# Mutating a nanobody against a Peronosporaceae protein-tyrosine-phosphatase

Target, a protein-tyrosine-phosphatase from Peronosporaceae: MSFMPHVNDLVSRGVRAVVNMCDEYAGPEKQYKRQHIQQLRLPTVDHAEPSLSALEAAVSFIRAQKQRGVRTYVHCKAGSGRSAAVALCWLVAHRGMTPQEAQTYLNEKRQVRPSLYLQPNVRAFCNKISGE

Starting nanobody, numbered sequentially: QVQLVESGGGLVQAGGSLRLSCAASGFTFNVLLFYWYRQAPGKEREWVAAIGTLPDYTEYADSVKGRFTISRDNAKNTVYLQMNSLKPEDTAVYYCYVAYLRDYWGQGTQVTVSA

Co-folded model of the target and the binder:
């Protein structure tokens, strides 16, 4: 989960699914179609947190692709905000981490915003997991 | 409780058609994507088709492209799989699938295609 990808890099990594969090960039849709890469667009304004519905859609999509054996790439522009919020929600939902553990894990792996777990929609998502 | 209930399976001759339905209920979250899977005797469960919230998002396994059509009625919260030009190798139990916090599977419906 990261910044804007190059299609050739995705293909070489065996990626066949993409979650694009950018409002500002539609992705190379024709190249994706030629390479049989499925793109889910969840436009979020740069520097804004993703909506709860976008977090849910992203996590649902990633889980469904994993069930198919399909590798998914999640990106925004810089990889530190919007896509990192999705990554945090994924870690909580599917790796059994607390939000704080997921935040620490992400900070150790790459440059991400330090307080993703405190974003209102991230908190709402994580609270739903506790009720599930 | 979350429930996915498949129906419409049965016995059909090769070249025939069937329409499967998946009725979804009990979800407390926005279901973005529905999937059809199938499992033939002695084989692993395999993905067949996917449909998103908007009808223009559909995806099919290569083995069924051009023969199967997935569709969705959001008002009834129901997903359909129209299966045409059926072949014996389409014989399987067909499952409806949704993912979110966990995997949600229906009980399956048997499709048998005879020569």
């Amino acid at each position: 989960m990261s910044f804007m990808p190059h299609v050739n890099d995705l293909v070489s990594r065996g990626v066949r699914a993409v979650v694009n969090m950018c409002d500002e960039y539609a992705g190379p849709e024709k190249q994706y179609k030629r390479q049989h890469i499925q793109q889910l667009r969840l436009p979020t304004v740069d520097h804004a947190e993703p909506s709860l519905s976008a977090l849910e859609a992203a996590v649902s999509f990633i889980r469904a692709q994993k069930q198919r054996g399909v590798r998914t790439y999640v990106h925004c522009k810089a990889g530190s905000g919007r896509s990192a919020a999705v990554a945090l929600c994924w870690l909580v939902a599917h790796r059994g981490m607390t939000p704080q553990e997921a935040q620490t894990y992400l900070n150790e792996k790459r440059q991400v915003r330090p307080s993703l777990y405190l974003q209102p929609n991230v908190r709402a998502f994580c609270n739903k997991i506790s009720g599930e | 409780q979350v429930q996915l209930v498949e129906s419409g399976g049965g016995l059909v001759q090769a070249g025939g058609s069937l329409r499967l339905s998946c009725a979804a209920s009990g979800f407390t979250f926005n279901v973005l994507l529905f999937y059809w899977y199938r499992q033939a005797p002695g084989k692993e469960r395999e993905w067949v088709a996917a449909i998103g919230t908007l009808p223009d998002y559909t995806e099919y396994a290569d083995s069924v492209k051009g023969r199967f059509t997935i569709s969705r009625d959001n008002a009834k919260n129901t997903v359909y799989l129209q299966m045409n030009s059926l072949k014996p190798e389409d014989t399987a139990v067909y499952y409806c699938y949704v993912a979110y916090l966990r995997d949600y599977w229906g009980q399956g419906t048997q499709v048998t295609v005879s020569a």

Every structure and every effect on binding described here comes from computation rather than experiment.

## Round 1

Here is the binder carrying p.Thr28Asn + p.Tyr35His + p.Tyr57His + p.Tyr97His, which falls far short of the starting design in predicted binding. Originally, Tyr35 and Tyr97 rest on target Ala64, and Thr28 hydrogen-bonds to target Glu132. Smaller, more polar histidines may cover that alanine poorly, but the variant has no reliable pose to confirm this. The starting design remains the parent sequence, the best so far.

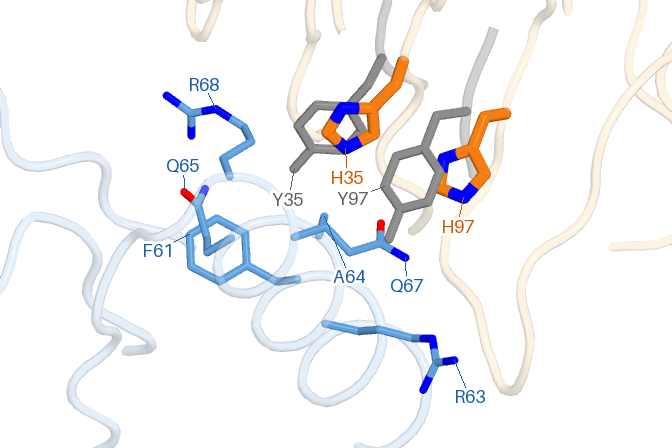
Binder p.Tyr35His + p.Tyr97His near target Ala64 and Gln67, with old side chains gray, new ones orange and target residues blue. The close-ups each come from a single predicted structure, whose polar contacts are dashed; the discussion ignores those that don't recur across predictions.

## Round 2

Here's the takeaway for p.Thr28Phe + p.Glu59Leu + p.Tyr100Arg: predicted binding deteriorates sharply. In the parent sequence, Glu59 forms a salt bridge with target Arg68, while Tyr100 lies against target Glu56 and Phe125. Leucine cannot keep that charge pairing, but the variant's placement is uncertain and no single mutation can be blamed.

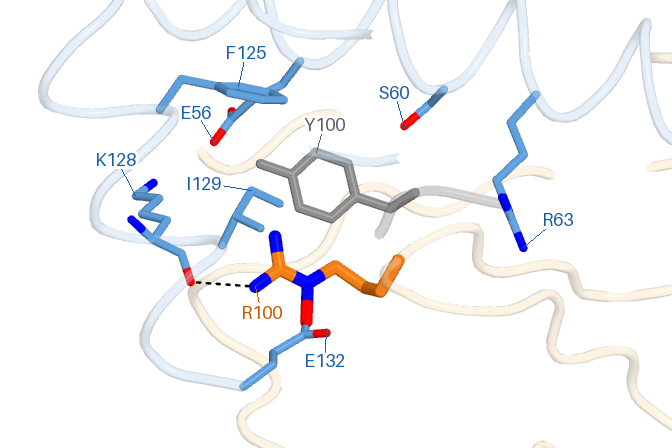
Binder p.Tyr100Arg near target Glu56 and Phe125.

## Round 3

Introduced into the parent sequence, p.Phe29Leu + p.Tyr100Phe + p.Leu101Arg + p.Arg102Trp produces a large predicted loss in binding. Phenylalanine lacks the hydroxyl that Tyr100 offers target Glu56, and Arg101 brings charge where leucine meets target Ile129. Either could contribute, though no dependable pose emerges.

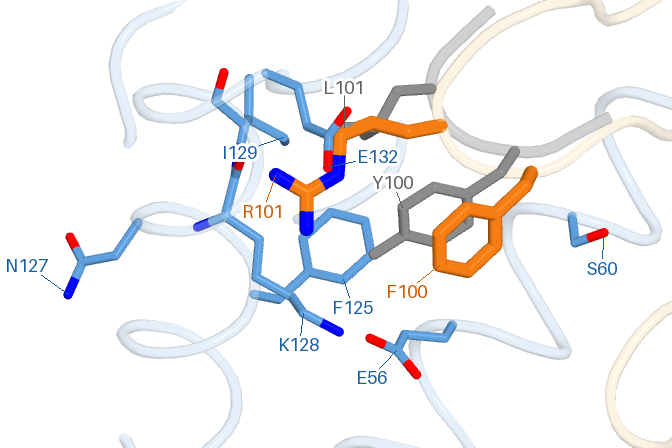
Binder p.Tyr100Phe + p.Leu101Arg, laid onto the parent's pose, near target Glu56, Phe125 and Ile129.

## Round 4

With p.Leu32Val + p.Tyr97Gln + p.Arg102Glu in place, predicted binding falls steeply. In the parent sequence, Leu32 covers target Ala57, and Tyr97 covers target Ala64 and Gln67. Shortening one and removing the other's ring may loosen the fit along this helix, but the new contacts cannot be established.

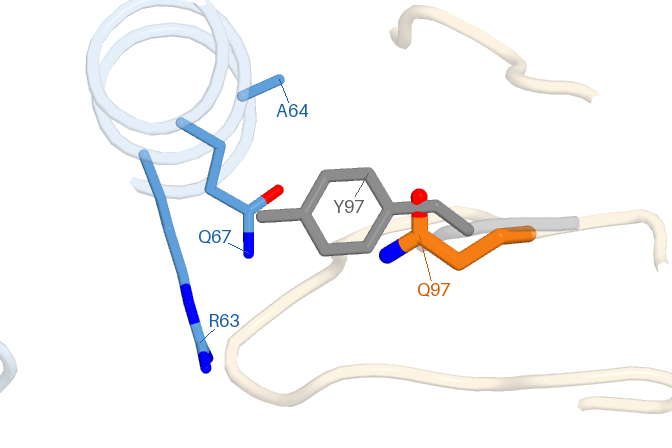
Binder p.Tyr97Gln near target Arg63, Ala64 and Gln67.

## Round 5

In the presence of p.Leu101Val, modelled binding appears enhanced. This CDR3 valine keeps leucine's contacts with target Ile129 and Glu132, adds target Ala93, and hydrogen-bonds through its backbone to target Arg63. Elsewhere, binder Thr28 gains a backbone hydrogen bond to target Lys128, while binder Tyr100 loses one to target His94. The shorter, still hydrophobic side chain may let the loop settle closer. This variant becomes the parent sequence.

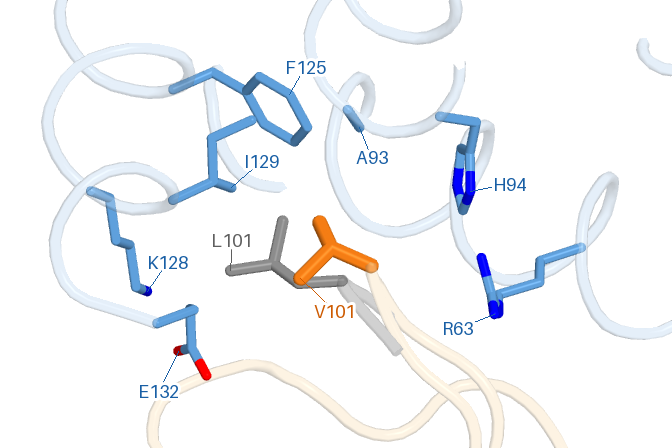
Binder p.Leu101Val near target Arg63, Ala93 and Ile129.

## Round 6

By the calculations, p.Leu33Ala + p.Tyr35Phe + p.Tyr57Trp + p.Asp103Asn appears to compromise binding severely. The binder shifts, Ala33 gives up leucine's contact with target Phe61, and neutral Asn103 loses the salt bridge to target Arg63. Binder Phe35 and Trp57 still meet target Ala64 and Gln38, respectively. Lost hydrophobic cover is one plausible cause among several.

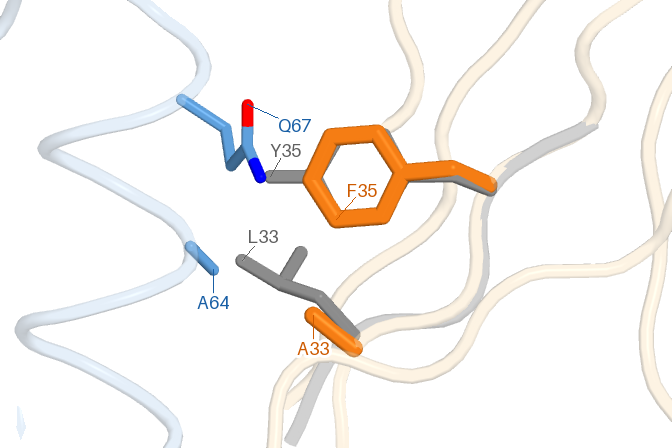
Binder p.Tyr35Phe + p.Leu33Ala near target Ala64 and Gln67, with the old binder laid onto the new pose.

## Round 7

Here is the binder carrying p.Asn30Leu + p.Tyr57Phe + p.Glu59Arg + p.Tyr100His, which greatly underperforms the parent sequence in predicted binding. His100 moves to target Ser60 and Arg63, abandoning tyrosine's contacts with target Glu56, Phe125 and Ile129. Reversing the charge at binder position 59 removes the salt bridge to target Arg68. The whole pose shifts, pulling binder Leu32 and Leu33 off their partners, so the damage may be distributed.

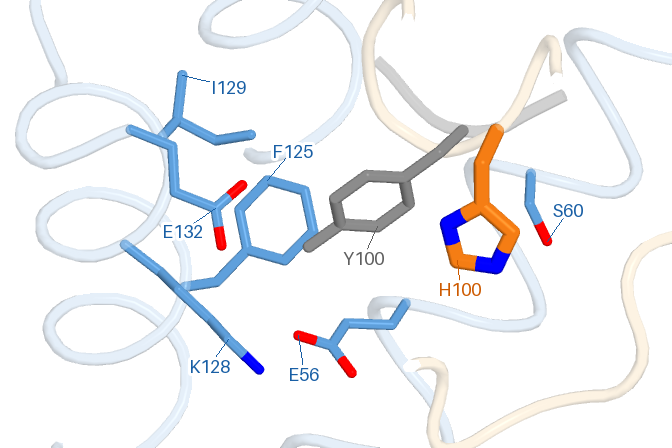
Binder p.Tyr100His near target Glu56, Ser60 and Phe125.

## Round 8

Here's the takeaway for p.Tyr35Met + p.Gly52Leu + p.Leu54Asn + p.Pro55Asn: predicted binding improves greatly. Met35, in CDR1, keeps the contact with target Ala64 and also reaches target Arg68. In CDR2, where glycine made no lasting contact, Leu52 nestles against target Leu40 and Phe61, a natural hydrophobic match. The two asparagines make little or no contact, so positions 35 and 52 are the likelier contributors, though this round isolates neither. All four mutations enter the parent sequence.

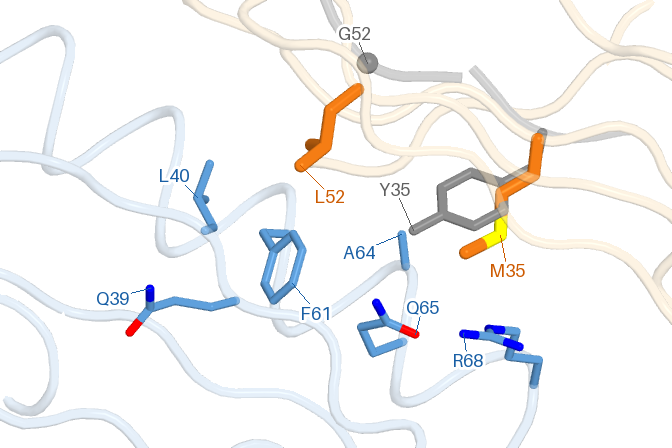
Binder p.Tyr35Met + p.Gly52Leu near target Leu40, Phe61, Ala64 and Arg68.

## Round 9

Introduced into the parent sequence, the reversion p.Met35Tyr produces a large loss in computed binding. Tyrosine gains a hydrogen bond to target Gln65 but leaves target Arg68. Meanwhile, binder Leu33 loses target Ala64 and binder Leu52 loses target Leu40. Methionine therefore matters in this background, perhaps because its flexible chain accommodates neighbours that a rigid ring displaces.

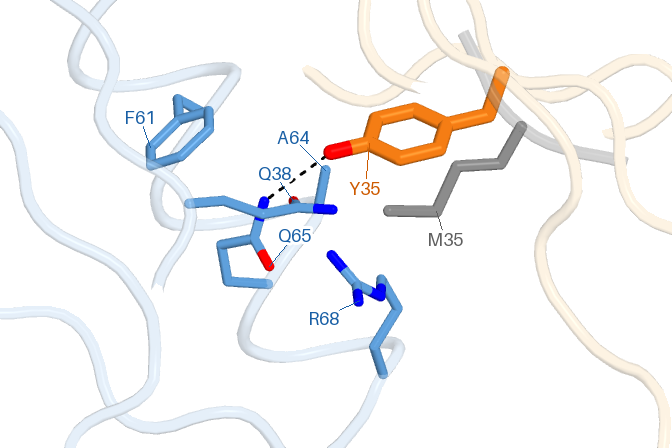
Binder p.Met35Tyr near target Ala64, Gln65 and Arg68.

## Round 10

With p.Val31His in place, predicted binding falls. In CDR1, valine only grazes target Ser60, whereas histidine touches target Ser53 and hydrogen-bonds to target Glu56. However, binder Thr28, Phe29 and Glu59 lose contacts with target Lys128, Glu56 and Arg16, respectively. The local gain apparently does not repay those losses.

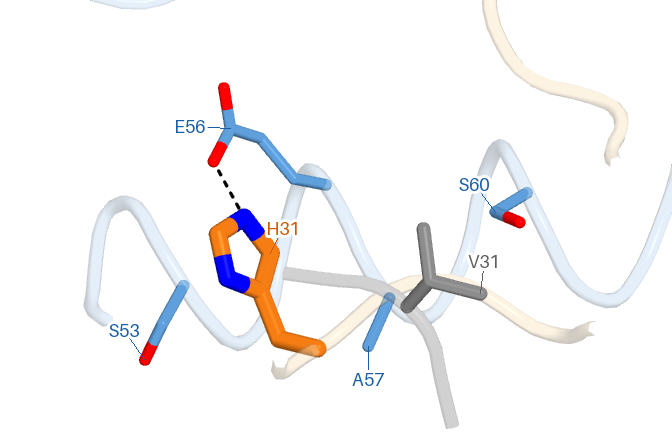
Binder p.Val31His near target Ser53, Glu56 and Ser60.

## Round 11

In the presence of p.Tyr100Phe, modelled binding appears diminished. Tyr100, in CDR3, spans two target helices, touching Glu56, Val59 and Ser60 on one and Phe125 and Ile129 on the other. Phenylalanine keeps a backbone hydrogen bond to target His94, which has reappeared in the parent sequence, but rests on target Glu132 instead. The hydroxyl may help seat the ring in this partly polar site.

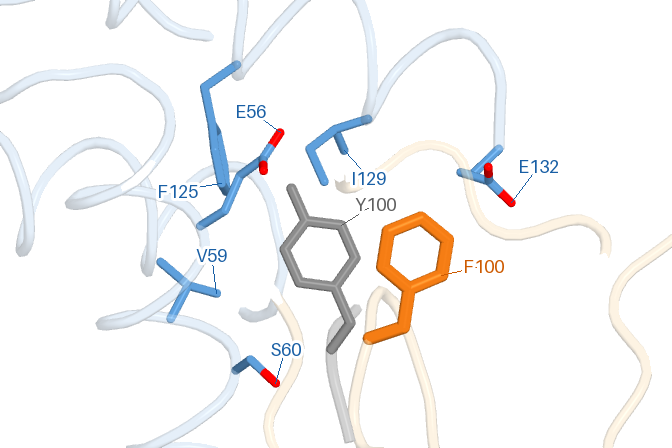
Binder p.Tyr100Phe near target Glu56, Phe125 and Glu132.

## Round 12

By the calculations, p.Phe29Leu appears to weaken binding. Phe29, in CDR1, leans on target Glu56, while leucine finds no stable partner. Both are hydrophobic, so the ring's reach or flat shape probably makes the difference.

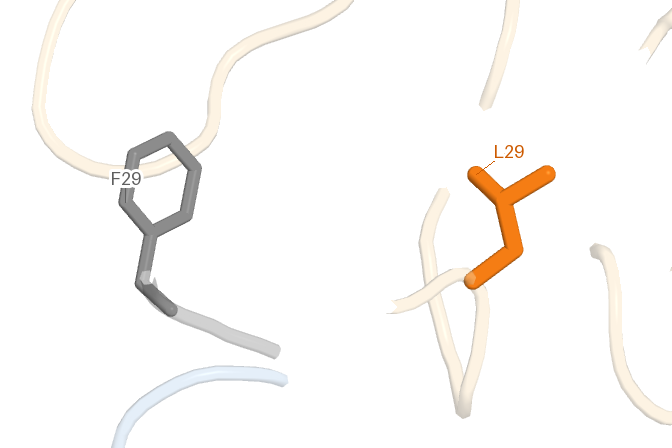
Binder p.Phe29Leu, with the old binder laid onto the new pose and no target residue close enough to draw.

## Round 13

Here is the binder carrying p.Tyr100Met, which underperforms the parent sequence in predicted binding. Methionine merely brushes target Val59, Ser60 and Arg63, and binder Thr28 and Val101 lose their backbone hydrogen bonds to the target. A flexible chain seems unable to replace tyrosine's broad contact across the two helices.

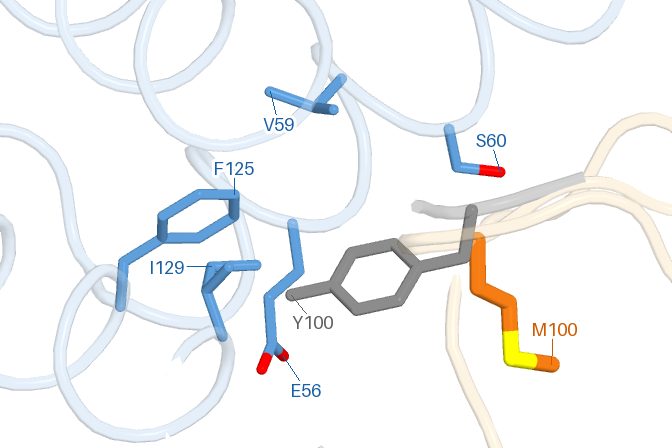
Binder p.Tyr100Met near target Val59, Ser60 and Phe125.

## Round 14

Here's the takeaway for p.Tyr57Ser + p.Glu59Thr + p.Asp103Ser: predicted binding improves. Where tyrosine simply rested on target Gln38, Ser57 hydrogen-bonds to it through both backbone and side chain. Binder Thr59 stays against that glutamine, binder Leu52 now reaches it, and Ser103 hydrogen-bonds to target Gln67.

The salt bridges to target Arg16, Arg63 and Arg68 disappear. Exposed charge pairs often yield little because water competes for them, so small hydroxyl side chains may suit these glutamines well enough to compensate. Their separate effects are unknown, and all three join the parent sequence.

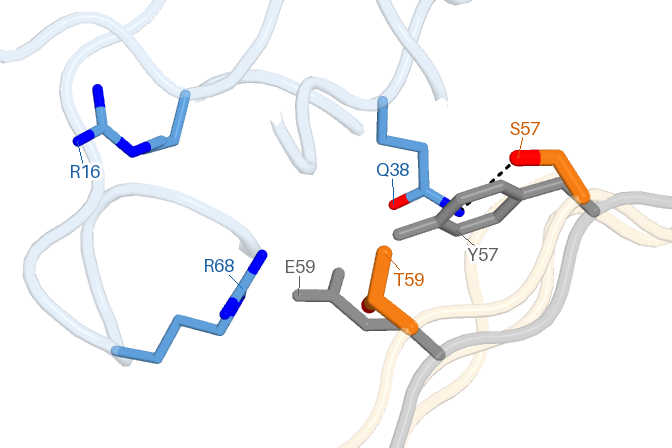
Binder p.Glu59Thr + p.Tyr57Ser near target Arg16, Gln38 and Arg68.

## Round 15

Introduced into the parent sequence, p.Leu33Gly + p.Leu52Thr + p.Ser57Asp + p.Tyr100Gly produces a heavy predicted loss in binding. The mutations remove both leucines that cover target Phe61, along with the ring against target Phe125 and Ile129. Losing so much nonpolar surface is a likely cause, although the variant cannot be placed with confidence.

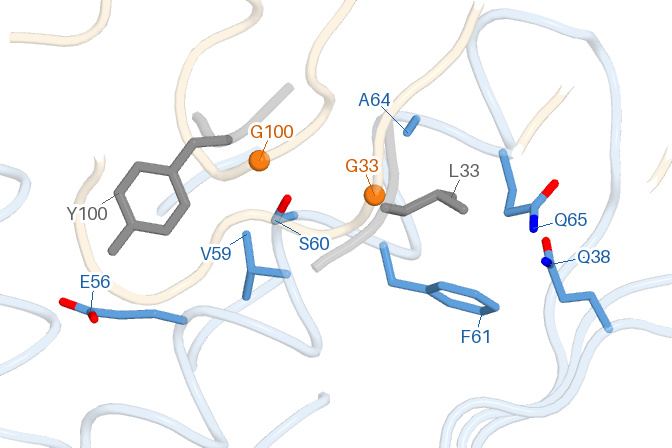
Binder p.Tyr100Gly + p.Leu33Gly, laid onto the parent's pose, near target Glu56, Phe61 and Ala64.

## Round 16

With p.Asn30His + p.Ala99Ser + p.Tyr100Phe in place, predicted binding falls sharply. Asn30 hydrogen-bonds with target Ser53, Glu56 and Ala57, whereas His30 makes no lasting contact. Ser99 stays against target Ser60 and Ala64, but Phe100 retains only target Glu56. That echoes round 11, and losing asparagine's network may add to the cost.

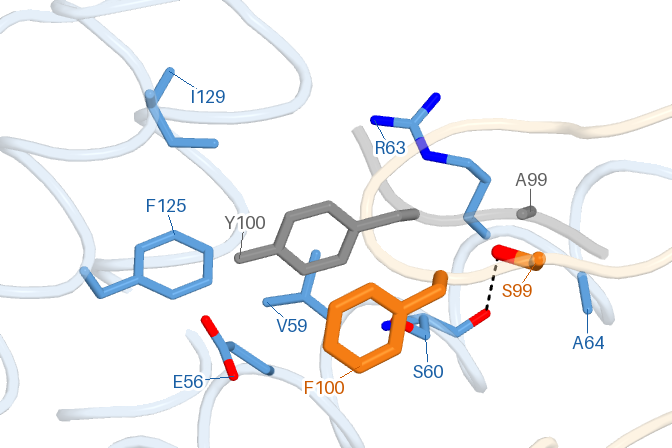
Binder p.Tyr100Phe + p.Ala99Ser near target Glu56, Ser60 and Ala64.

## Round 17

In the presence of p.Leu52Arg, modelled binding appears greatly diminished. Leu52 sits against target Gln38, Leu40 and Phe61, while the arginine variant has no trustworthy pose. A long, charged side chain presumably fits this largely hydrophobic patch poorly.

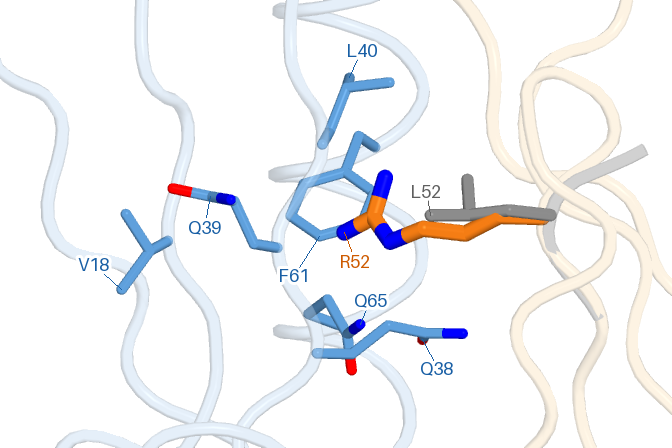
Binder p.Leu52Arg, laid onto the parent's pose, near target Gln38, Leu40 and Phe61.

## What this target wants from a binder

The best design comes from round 14 and is predicted to bind far better than the start: QVQLVESGGGLVQAGGSLRLSCAASGFTFNVLLFMWYRQAPGKEREWVAAILTNNDSTTYADSVKGRFTISRDNAKNTVYLQMNSLKPEDTAVYYCYVAYVRSYWGQGTQVTVSA

It carries p.Tyr35Met + p.Gly52Leu + p.Leu54Asn + p.Pro55Asn + p.Tyr57Ser + p.Glu59Thr + p.Leu101Val + p.Asp103Ser.

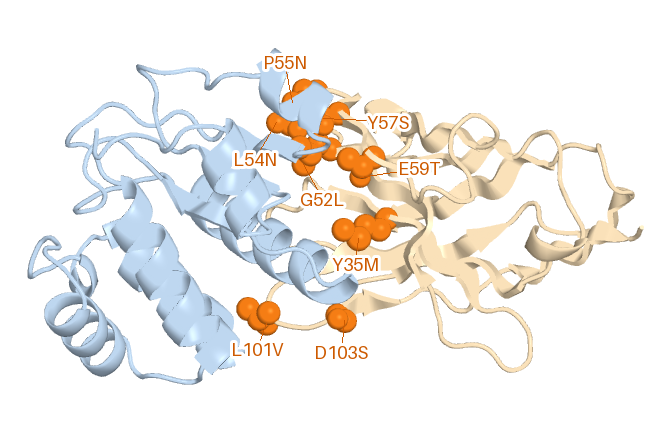
The final complex, with the target pale blue, the binder pale orange and side chains that differ from the start as orange spheres.

The predictions favor aliphatic cover over target Leu40, Phe61 and Ala64, supplied by binder Leu33, Leu52 and flexible Met35. In CDR3 they favor Tyr100 bridging the target's Glu56 and Phe125 helices, with compact Val101 against target Ala93 and Ile129. In CDR1 they favor Phe29's ring and valine over histidine at 31.

With support only from combined mutations, they also favor small polar binder residues: Asn30 by target Ser53, Ser57 and Thr59 by target Gln38, and Ser103 by target Gln67, which binder Tyr97 also covers.

In the binder, the predictions discourage arginine at 52, a return to tyrosine at 35, and replacing Tyr100, even with phenylalanine. They also discourage gaining a hydrogen bond at the expense of the surrounding packing.